The target is the HTH-type transcriptional activator hxlR from Streptococcus hyointestinalis, and the binder is a 66-residue minibinder.

Target sequence: MNADYYYVDECSVRYALSILHGKWRLPIIWELTKKDKLRFGELQNNLEGISAIALSKELKALQDLKLVVRETLPSQNNYVAYTLTSLGHQLRPAIMSLGEWGEKVRQDWTDV
Starting binder sequence: NALSALSDETKSKILEILQKIADIIVDYALEIYDENGGDLDVADIVDTIIITVQDIVDYVYDELNQ

In silico complex, binder last:
Amino acid sequence: MNADYYYVDECSVRYALSILHGKWRLPIIWELTKKDKLRFGELQNNLEGISAIALSKELKALQDLKLVVRETLPSQNNYVAYTLTSLGHQLRPAIMSLGEWGEKVRQDWTDV
Amino acid sequence: NALSALSDETKSKILEILQKIADIIVDYALEIYDENGGDLDVADIVDTIIITVQDIVDYVYDELNQ
């Protein structure tokens, strides 16, 4: 295999979707791309309609996938918040592009 | 308040222990929910427990860092 290069094809996209499935995983990551850190209650308030059960389960899944971490931030007096890991940040360009596309479509389709 | 005078190390340890206790409670509540899926009264109770536990963690954090 050529070092330092990966192949992206339909199988790779299907693999990513098998990890990032469900109603809430991408919206949770999206909220965390908008702010460096959010407490559980802040996440729940930002994600209109999510139950505490659903949020708890999805945060556990995202932590198991090493996309999200719950951190104590010593530089901010031990503030405990959810934040994206280094691996989670690697998803940011893709989610930002998807969000930009969704916003464009929403504007184009709702203005009529 | 007197809690905010504690060292950063002590505050961090208190929050670490509290968060571990909170995790145990949430895990137990989710197990109860999974065993009783479809019962809306159980879901409401479990949802409330999770919210309350998280609010307690937030409250203690805020008291330690006033």
């Amino acid at each position: 295999m050529n070092a330092d290069y990966y192949y992206v094809d339909e199988c790779s996209v299907r693999y990513a979707l098998s990890i990032l499935h469900g109603k809430w995983r991408l919206p949770i990551i999206w909220e965390l791309t908008k702010k460096d850190k959010l407490r559980f209650g802040e996440l729940q308030n930002n994600l209109e309609g999510i139950s505490a059960i659903a949020l708890s389960k999805e945060l556990k899944a995202l932590q198991d996938l090493k996309l999200v971490v719950r951190e104590t931030l010593p530089s901010q007096n031990n503030y405990v918040a959810y934040t994206l890991t280094s691996l989670g940040h690697q998803l940011r360009p893709a989610i930002m592009s998807l969000g930009e596309w969704g916003e464009k479509v929403r504007q184009d389709w709702t203005d009529v | 308040n007197a809690l905010s005078a504690l060292s950063d190390e002590t505050k961090s340890k208190i929050l670490e222990i509290l968060q571990k206790i909170a995790d145990i409670i949430v895990d137990y509540a989710l197990e109860i929910y999974d065993e009783n899926g479809g019962d809306l009264d159980v879901a409401d109770i479990v949802d409330t427990i999770i919210i309350t536990v998280q609010d307690i963690v937030d409250y203690v954090y805020d008291e330690l860092n006033q």

No binder described here has been made or tested; the structures are computed models, and every effect on binding is a prediction.

The first variant carries two mutations, D8P in the binder's first helix and D58S in its second. Predicted binding is weaker, so the template stays unchanged. Position 8 has no lasting contact with the target before or after. D58 sits near the target's R39 with only slight contact, and S58 does no more. Serine gives up a negative charge beside a positive one, which may contribute, but the two mutations are not separated.

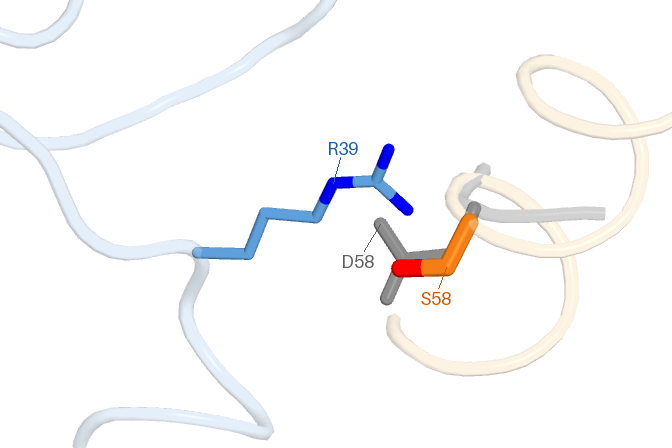
Close-up of D58S near target residue R39, with the old side chain in gray, the new one in orange and the target in blue. These views use one predicted model apiece and draw its polar contacts as dashes; some don't hold up in repeat predictions, and the text doesn't count them.

The next variant has a single mutation, D23E, in the first helix. It is expected to be a weaker binder, and D23 is kept. The aspartate forms a salt bridge with the target's R70. Glutamate has the same charge, keeps that salt bridge and even lies against R70 more closely. The contacts therefore do not explain the loss; the extra length of glutamate may simply suit this spot less well.

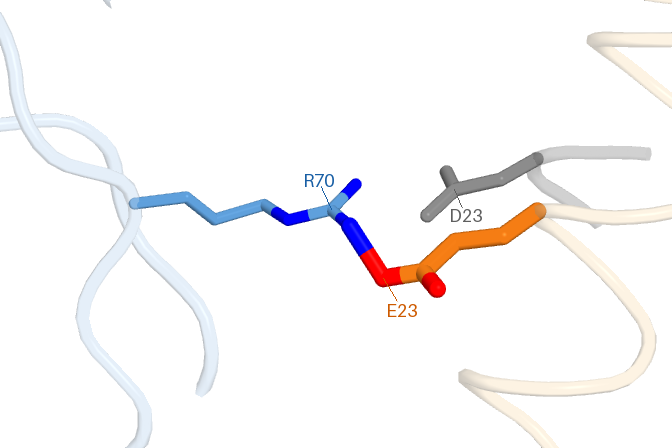
Close-up of D23E, with target residue R70.

L30A in the first helix and I50R in the second are tried together. The pair is predicted to be severely damaging, and neither mutation is carried forward. In the template, L30 lies against I53, S56, K57 and K60 of the target, while I50 covers F40, A52 and I53. The variant's model is too uncertain for its new contacts to be read. A likely reason is the loss of greasy surface at both positions, with a charge added at one, though the blame cannot be divided.

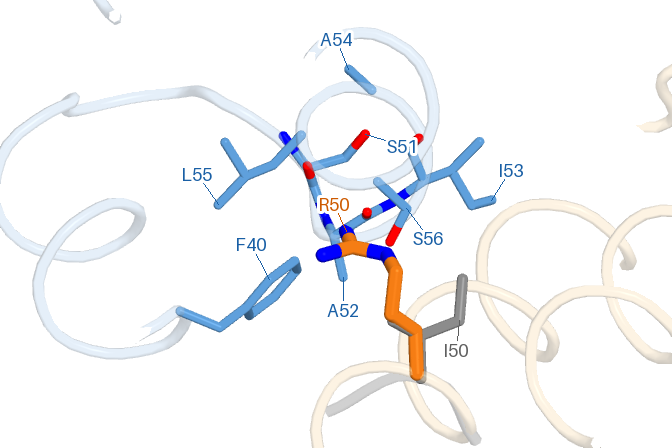
Close-up of I50R, laid onto the earlier design's pose, with target residues F40, S51, A52, I53, A54, L55 and S56.

Another double variant combines D27Q in the first helix with N65D near the end of the second. Predicted binding is weaker, and the template is retained. D27 forms a salt bridge with the target's K60; the uncharged Q27 has no steady contact. N65 rests against N77, and D65 loses that contact too. L30 also gives up its contact with K57. Losing the charge pair at K60 is a plausible cause, but N65D may share it.

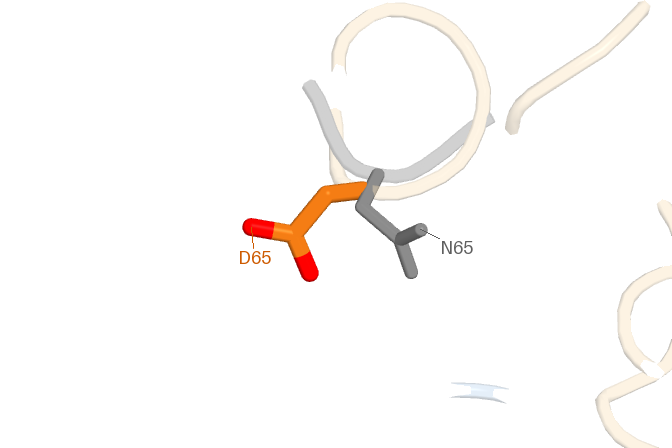
Close-up of N65D, with the old binder laid onto the new pose; no target residue is close enough to be drawn.

Y61A, in the second helix, is tested alone. This mutation is predicted to be advantageous, and A61 enters the template. Y61 lies against R39 and Y79 and hydrogen-bonds to the backbone of Q76. A61 keeps only the contact with Y79. Elsewhere, L15 now reaches Y79, V57 reaches V80, and N65 hydrogen-bonds to the backbone of N78, while L30 loses S56. The smaller side chain may let its neighbors settle closer to the target, which would outweigh the contacts it gives up.

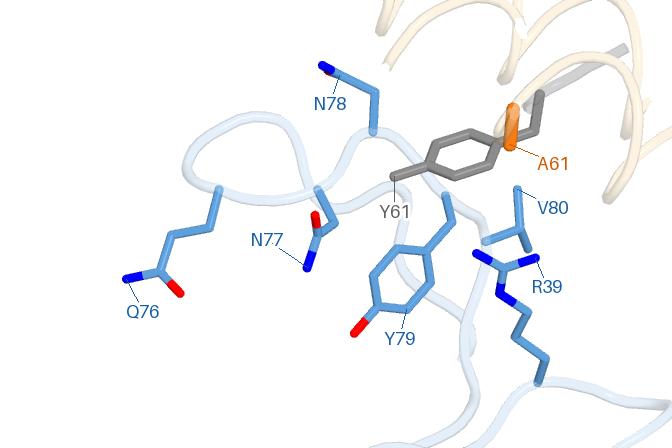
Close-up of Y61A, with target residues R39, Q76, N77, N78, Y79 and V80.

One position further along the second helix, D62W replaces an acidic side chain with a large aromatic one. The variant is expected to be a weaker binder, so D62 remains. The aspartate forms a salt bridge with the target's R39, whereas W62 makes only slight contact with Y79. I50 gains S56, but Q19 loses V80 and N65 loses its contacts with N78. Tryptophan carries no charge to pair with R39, and its bulk finds little to cover here.

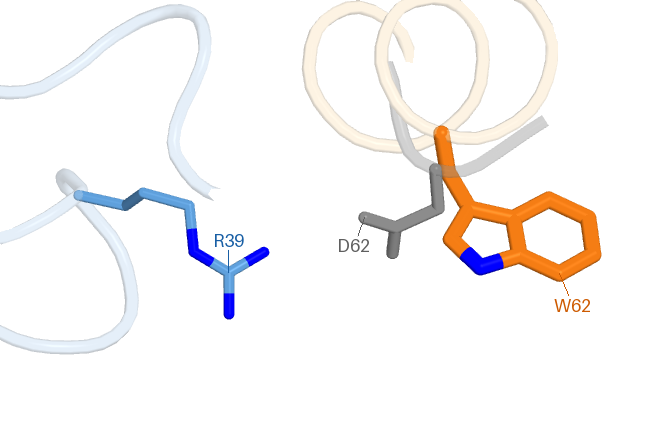
Close-up of D62W, with target residue R39.

D47M and N65Q, both in the second helix, come next. Together they are predicted to be damaging, and neither is kept. D47 hydrogen-bonds to the backbone of A52 and I53 and touches A52. M47 lies against both residues but cannot make those hydrogen bonds with its side chain. N65 contacts N77 and N78 and hydrogen-bonds to the backbone of N78; Q65 shifts to the backbone of Q76 and the side chains of N77 and Y79. The lost polar contacts at position 47 may matter most, though this variant cannot show it.

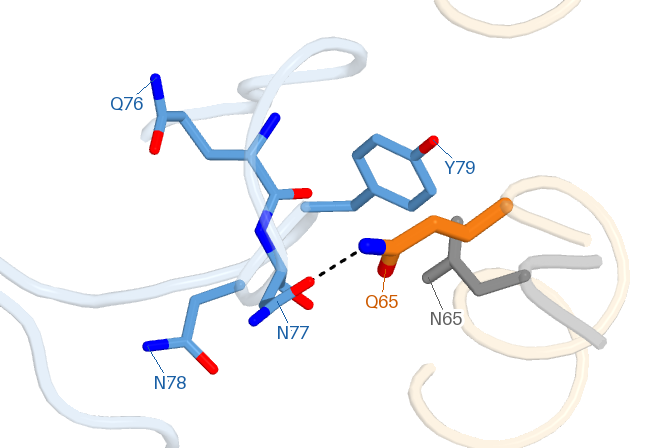
Close-up of N65Q, with target residues Q76, N77, N78 and Y79.

The following variant pairs L15M in the first helix with Q54N in the second. Predicted binding is stronger, and both mutations join the template. L15 lies against T72, N78 and Y79; M15 keeps the first two and loses Y79. At position 54, asparagine rests against F40 just as glutamine did. I50 gains S56, while N65 loses its contacts with N78. These mixed changes do not account for the gain, nor do they show which mutation brings it.

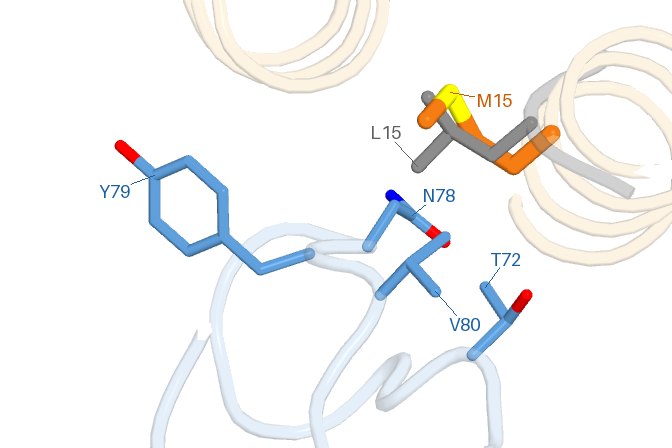
Close-up of L15M, with target residues T72, N78, Y79 and V80.

D23E returns, this time with A61G in the second helix. The variant is expected to be a weaker binder, and the template keeps D23 and A61. E23 again holds its salt bridge with R70 and lies against it. A61 has a contact with Y79 that G61, having no side chain, reduces to a slight touch on N77 and Y79. D47 gains I53 and D58 gains R39, without rescuing the prediction. Glycine also loosens helices, a possible second cost.

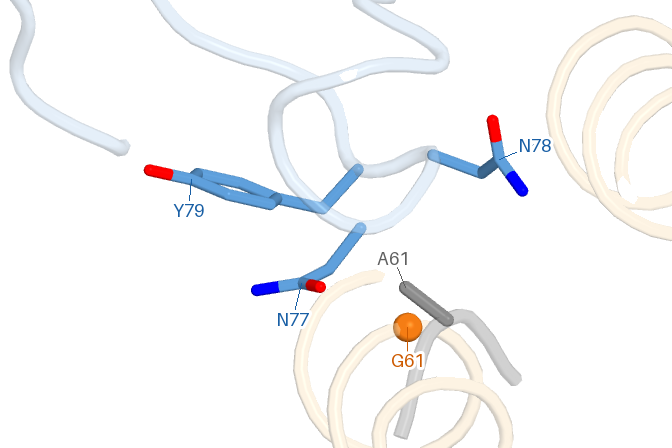
Close-up of A61G, with target residues N77, N78 and Y79.

D58N and N65P are both in the second helix. Predicted binding is weaker, and the template does not change. D58 makes slight contact with R39 and Y79; N58 lies more firmly against R39 but has no charge to offer it. N65 touches N77 and hydrogen-bonds to its backbone, and P65 loses both contacts. Proline has no side-chain group able to make that hydrogen bond, a likely part of the cost, although the two mutations are not told apart.

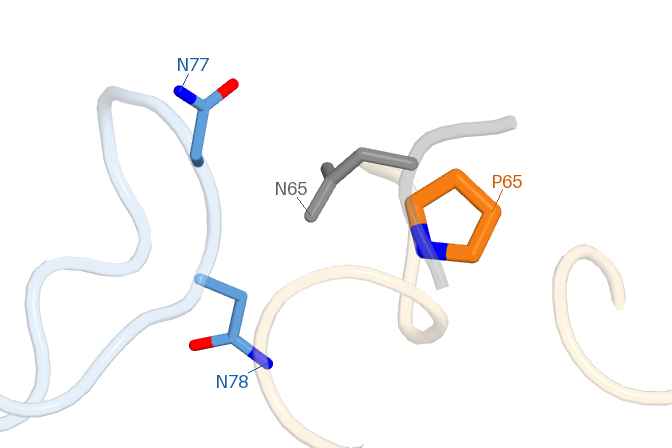
Close-up of N65P, with target residues N77 and N78.

K13L and Q19A alter the first helix. The pair is predicted to be advantageous, and both mutations are carried forward. Position 13 has no steady contact with the target in either form. The side chain of Q19 lies against R70 and V80; in A19 that packing is gone, and the binder's backbone at this position hydrogen-bonds to R70 instead. D58 now forms a salt bridge with R39, while I50 loses S56. The new polar contacts may help, but the separate effect of each mutation is unknown.

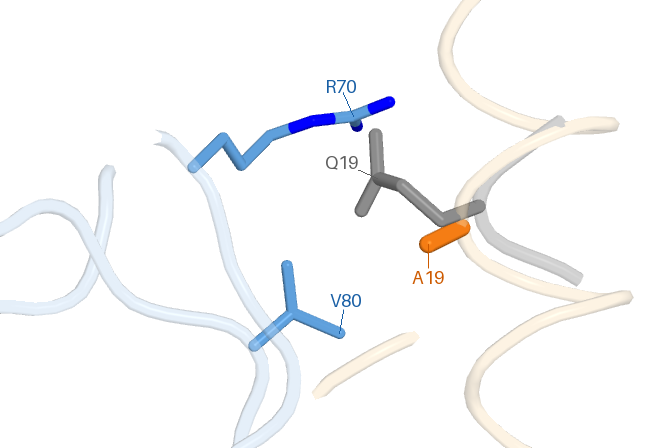
Close-up of Q19A, with target residues R70 and V80.

D23P is a single mutation within the first helix. It is predicted to be strongly damaging, and D23 stays. In the current template D23 forms salt bridges with both K60 and R70. P23 only rests against R70. D62 gains a salt bridge with R39 but loses its packing on Y79, and N65 loses its hydrogen bond to the backbone of N77. Proline removes the negative charge and tends to disrupt a helix, so both effects may contribute.

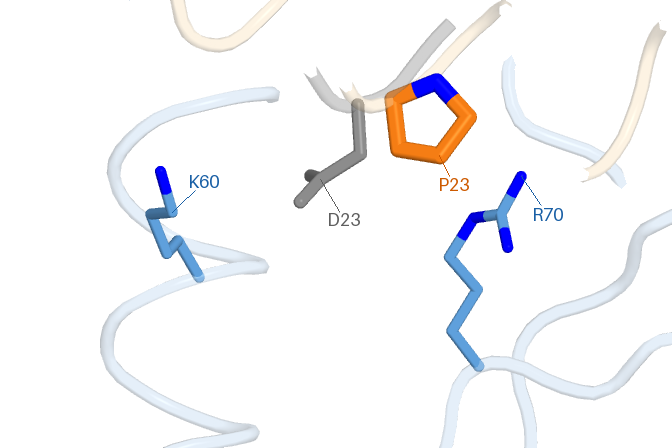
Close-up of D23P, with target residues K60 and R70.

D34Q in the first helix is combined with D58E in the second. Predicted binding is much weaker, and both aspartates are retained. D34 forms a salt bridge with K57; Q34, being neutral, has no steady contact. D58 forms a salt bridge with R39, but E58 merely lies against it despite having the same charge. The backbone hydrogen bond from A19 to R70 disappears, as do D62's contacts with Y79. Weakened charge pairing is the likely theme, with the shares of the two mutations unresolved.

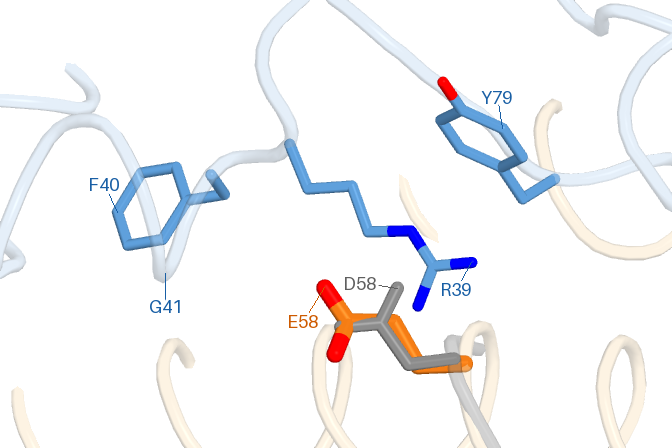
Close-up of D58E, with target residues R39, F40, G41 and Y79.

Two first-helix mutations, E16D and L30F, make up the next variant. It is expected to be a much weaker binder, and the template is unchanged. E16 makes slight contact with T72, and D16 forms a hydrogen bond to it. L30 covers I53, S56, K57 and K60; F30 keeps all but K60, and nearby Y33 loses K57. The larger, rigid aromatic ring may fit this patch poorly, although E16D is also present.

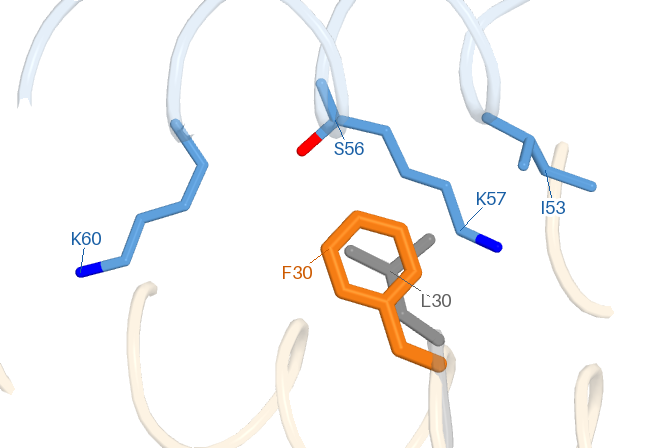
Close-up of L30F, with target residues I53, S56, K57 and K60.

E16F in the first helix is joined by N65M in the second. Predicted binding is weaker, so E16 and N65 remain. Phenylalanine at position 16 touches T72 as lightly as glutamate does. N65 contacts N77 and hydrogen-bonds to its backbone, whereas M65 lies against Y79. A19 also loses its backbone hydrogen bond to R70. Methionine's nonpolar side chain cannot replace the hydrogen bond of asparagine, which may explain part of the loss.

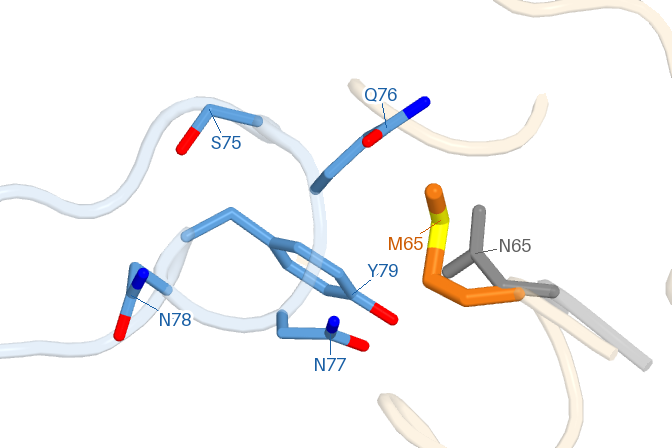
Close-up of N65M, with target residues S75, Q76, N77, N78 and Y79.

L30E places a charge in the first helix, with no other mutation. It is predicted to be strongly damaging, and L30 is kept. The leucine covers I53, S56, K57 and K60. E30 instead contacts S51, A52 and I53 and hydrogen-bonds to the backbone of A52 and I53, without pairing with either lysine. I50 gains S56, but Y33 loses K57 and D58 loses its salt bridge with R39. A charged side chain probably suits this partly greasy patch badly, even with new hydrogen bonds.

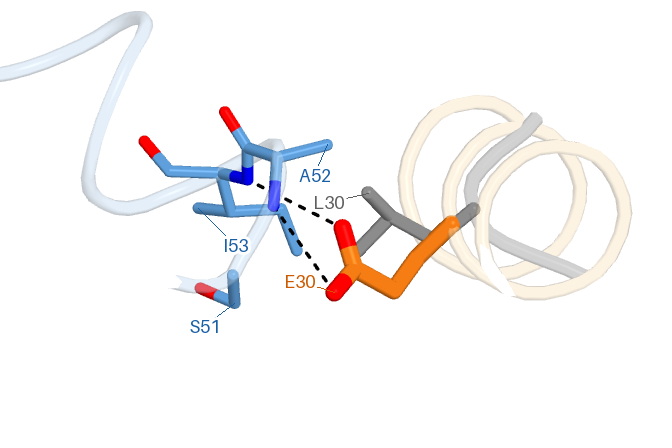
Close-up of L30E, with the old binder laid onto the new pose and target residues S51, A52 and I53.

The last variant combines Y33L in the first helix with N65S in the second. Predicted binding is weaker, and neither mutation is adopted. Y33 lies against I53 and K57, while L33 keeps only I53. S65 still touches N77 but loses the hydrogen bond to its backbone. The smaller side chains may reach less of the target, though the result cannot be assigned to one position.

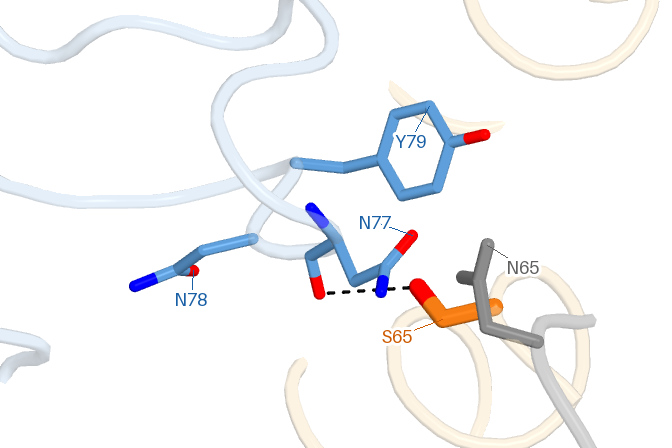
Close-up of N65S, with target residues N77, N78 and Y79.

The best design is therefore the template carrying Y61A, L15M, Q54N, K13L and Q19A. Its binding is predicted to be much stronger than that of the starting design, and its modelled interface is confident.

Final binder sequence: NALSALSDETKSLIMEILAKIADIIVDYALEIYDENGGDLDVADIVDTIIITVNDIVDYVADELNQ

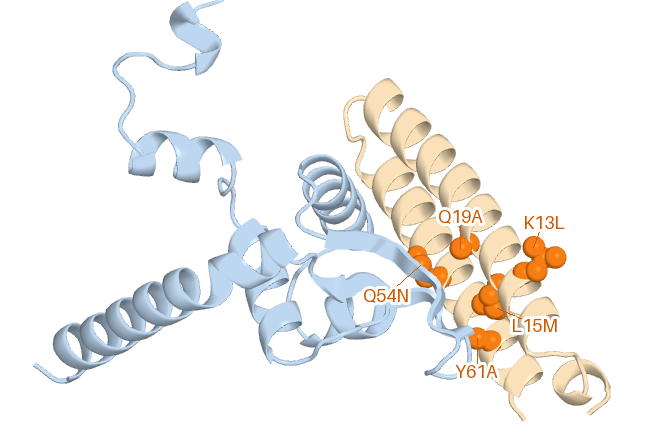
The whole final complex, with the target in pale blue, the binder in pale orange and the side chains that differ from the start as orange spheres.

For this target, the predictions favor a greasy center framed by acidic side chains. L30 covers I53 and the nearby S56, K57 and K60. Glutamate alone is strongly unfavorable there, and the variants containing alanine or phenylalanine also fare much worse, though each has a second mutation. I50, over F40, A52 and I53, appears to want a similar nonpolar side chain, but its only test is shared with L30A.

Around that center, the target's basic residues call for negative charge. D23 faces K60 and R70, and both glutamate and proline are unfavorable in its place. D27 faces K60, D34 faces K57 and D58 faces R39; replacing them is never favored, although always tested alongside another mutation. At D58 even glutamate does not help, so charge alone may not be enough. D62 prefers its acid to tryptophan.

Polar side chains that reach the target's backbone also appear useful: D47 at A52 and I53, and N65 at N77. No replacement tried at N65 is favored, but none is tested alone. Beside Y79, position 61 favors alanine over tyrosine, while glycine appears only in a weaker pair. The predictions thus advise against neutralizing the acidic rim, placing charge in the greasy center, putting proline in the helices, or assuming that a larger side chain will bind better.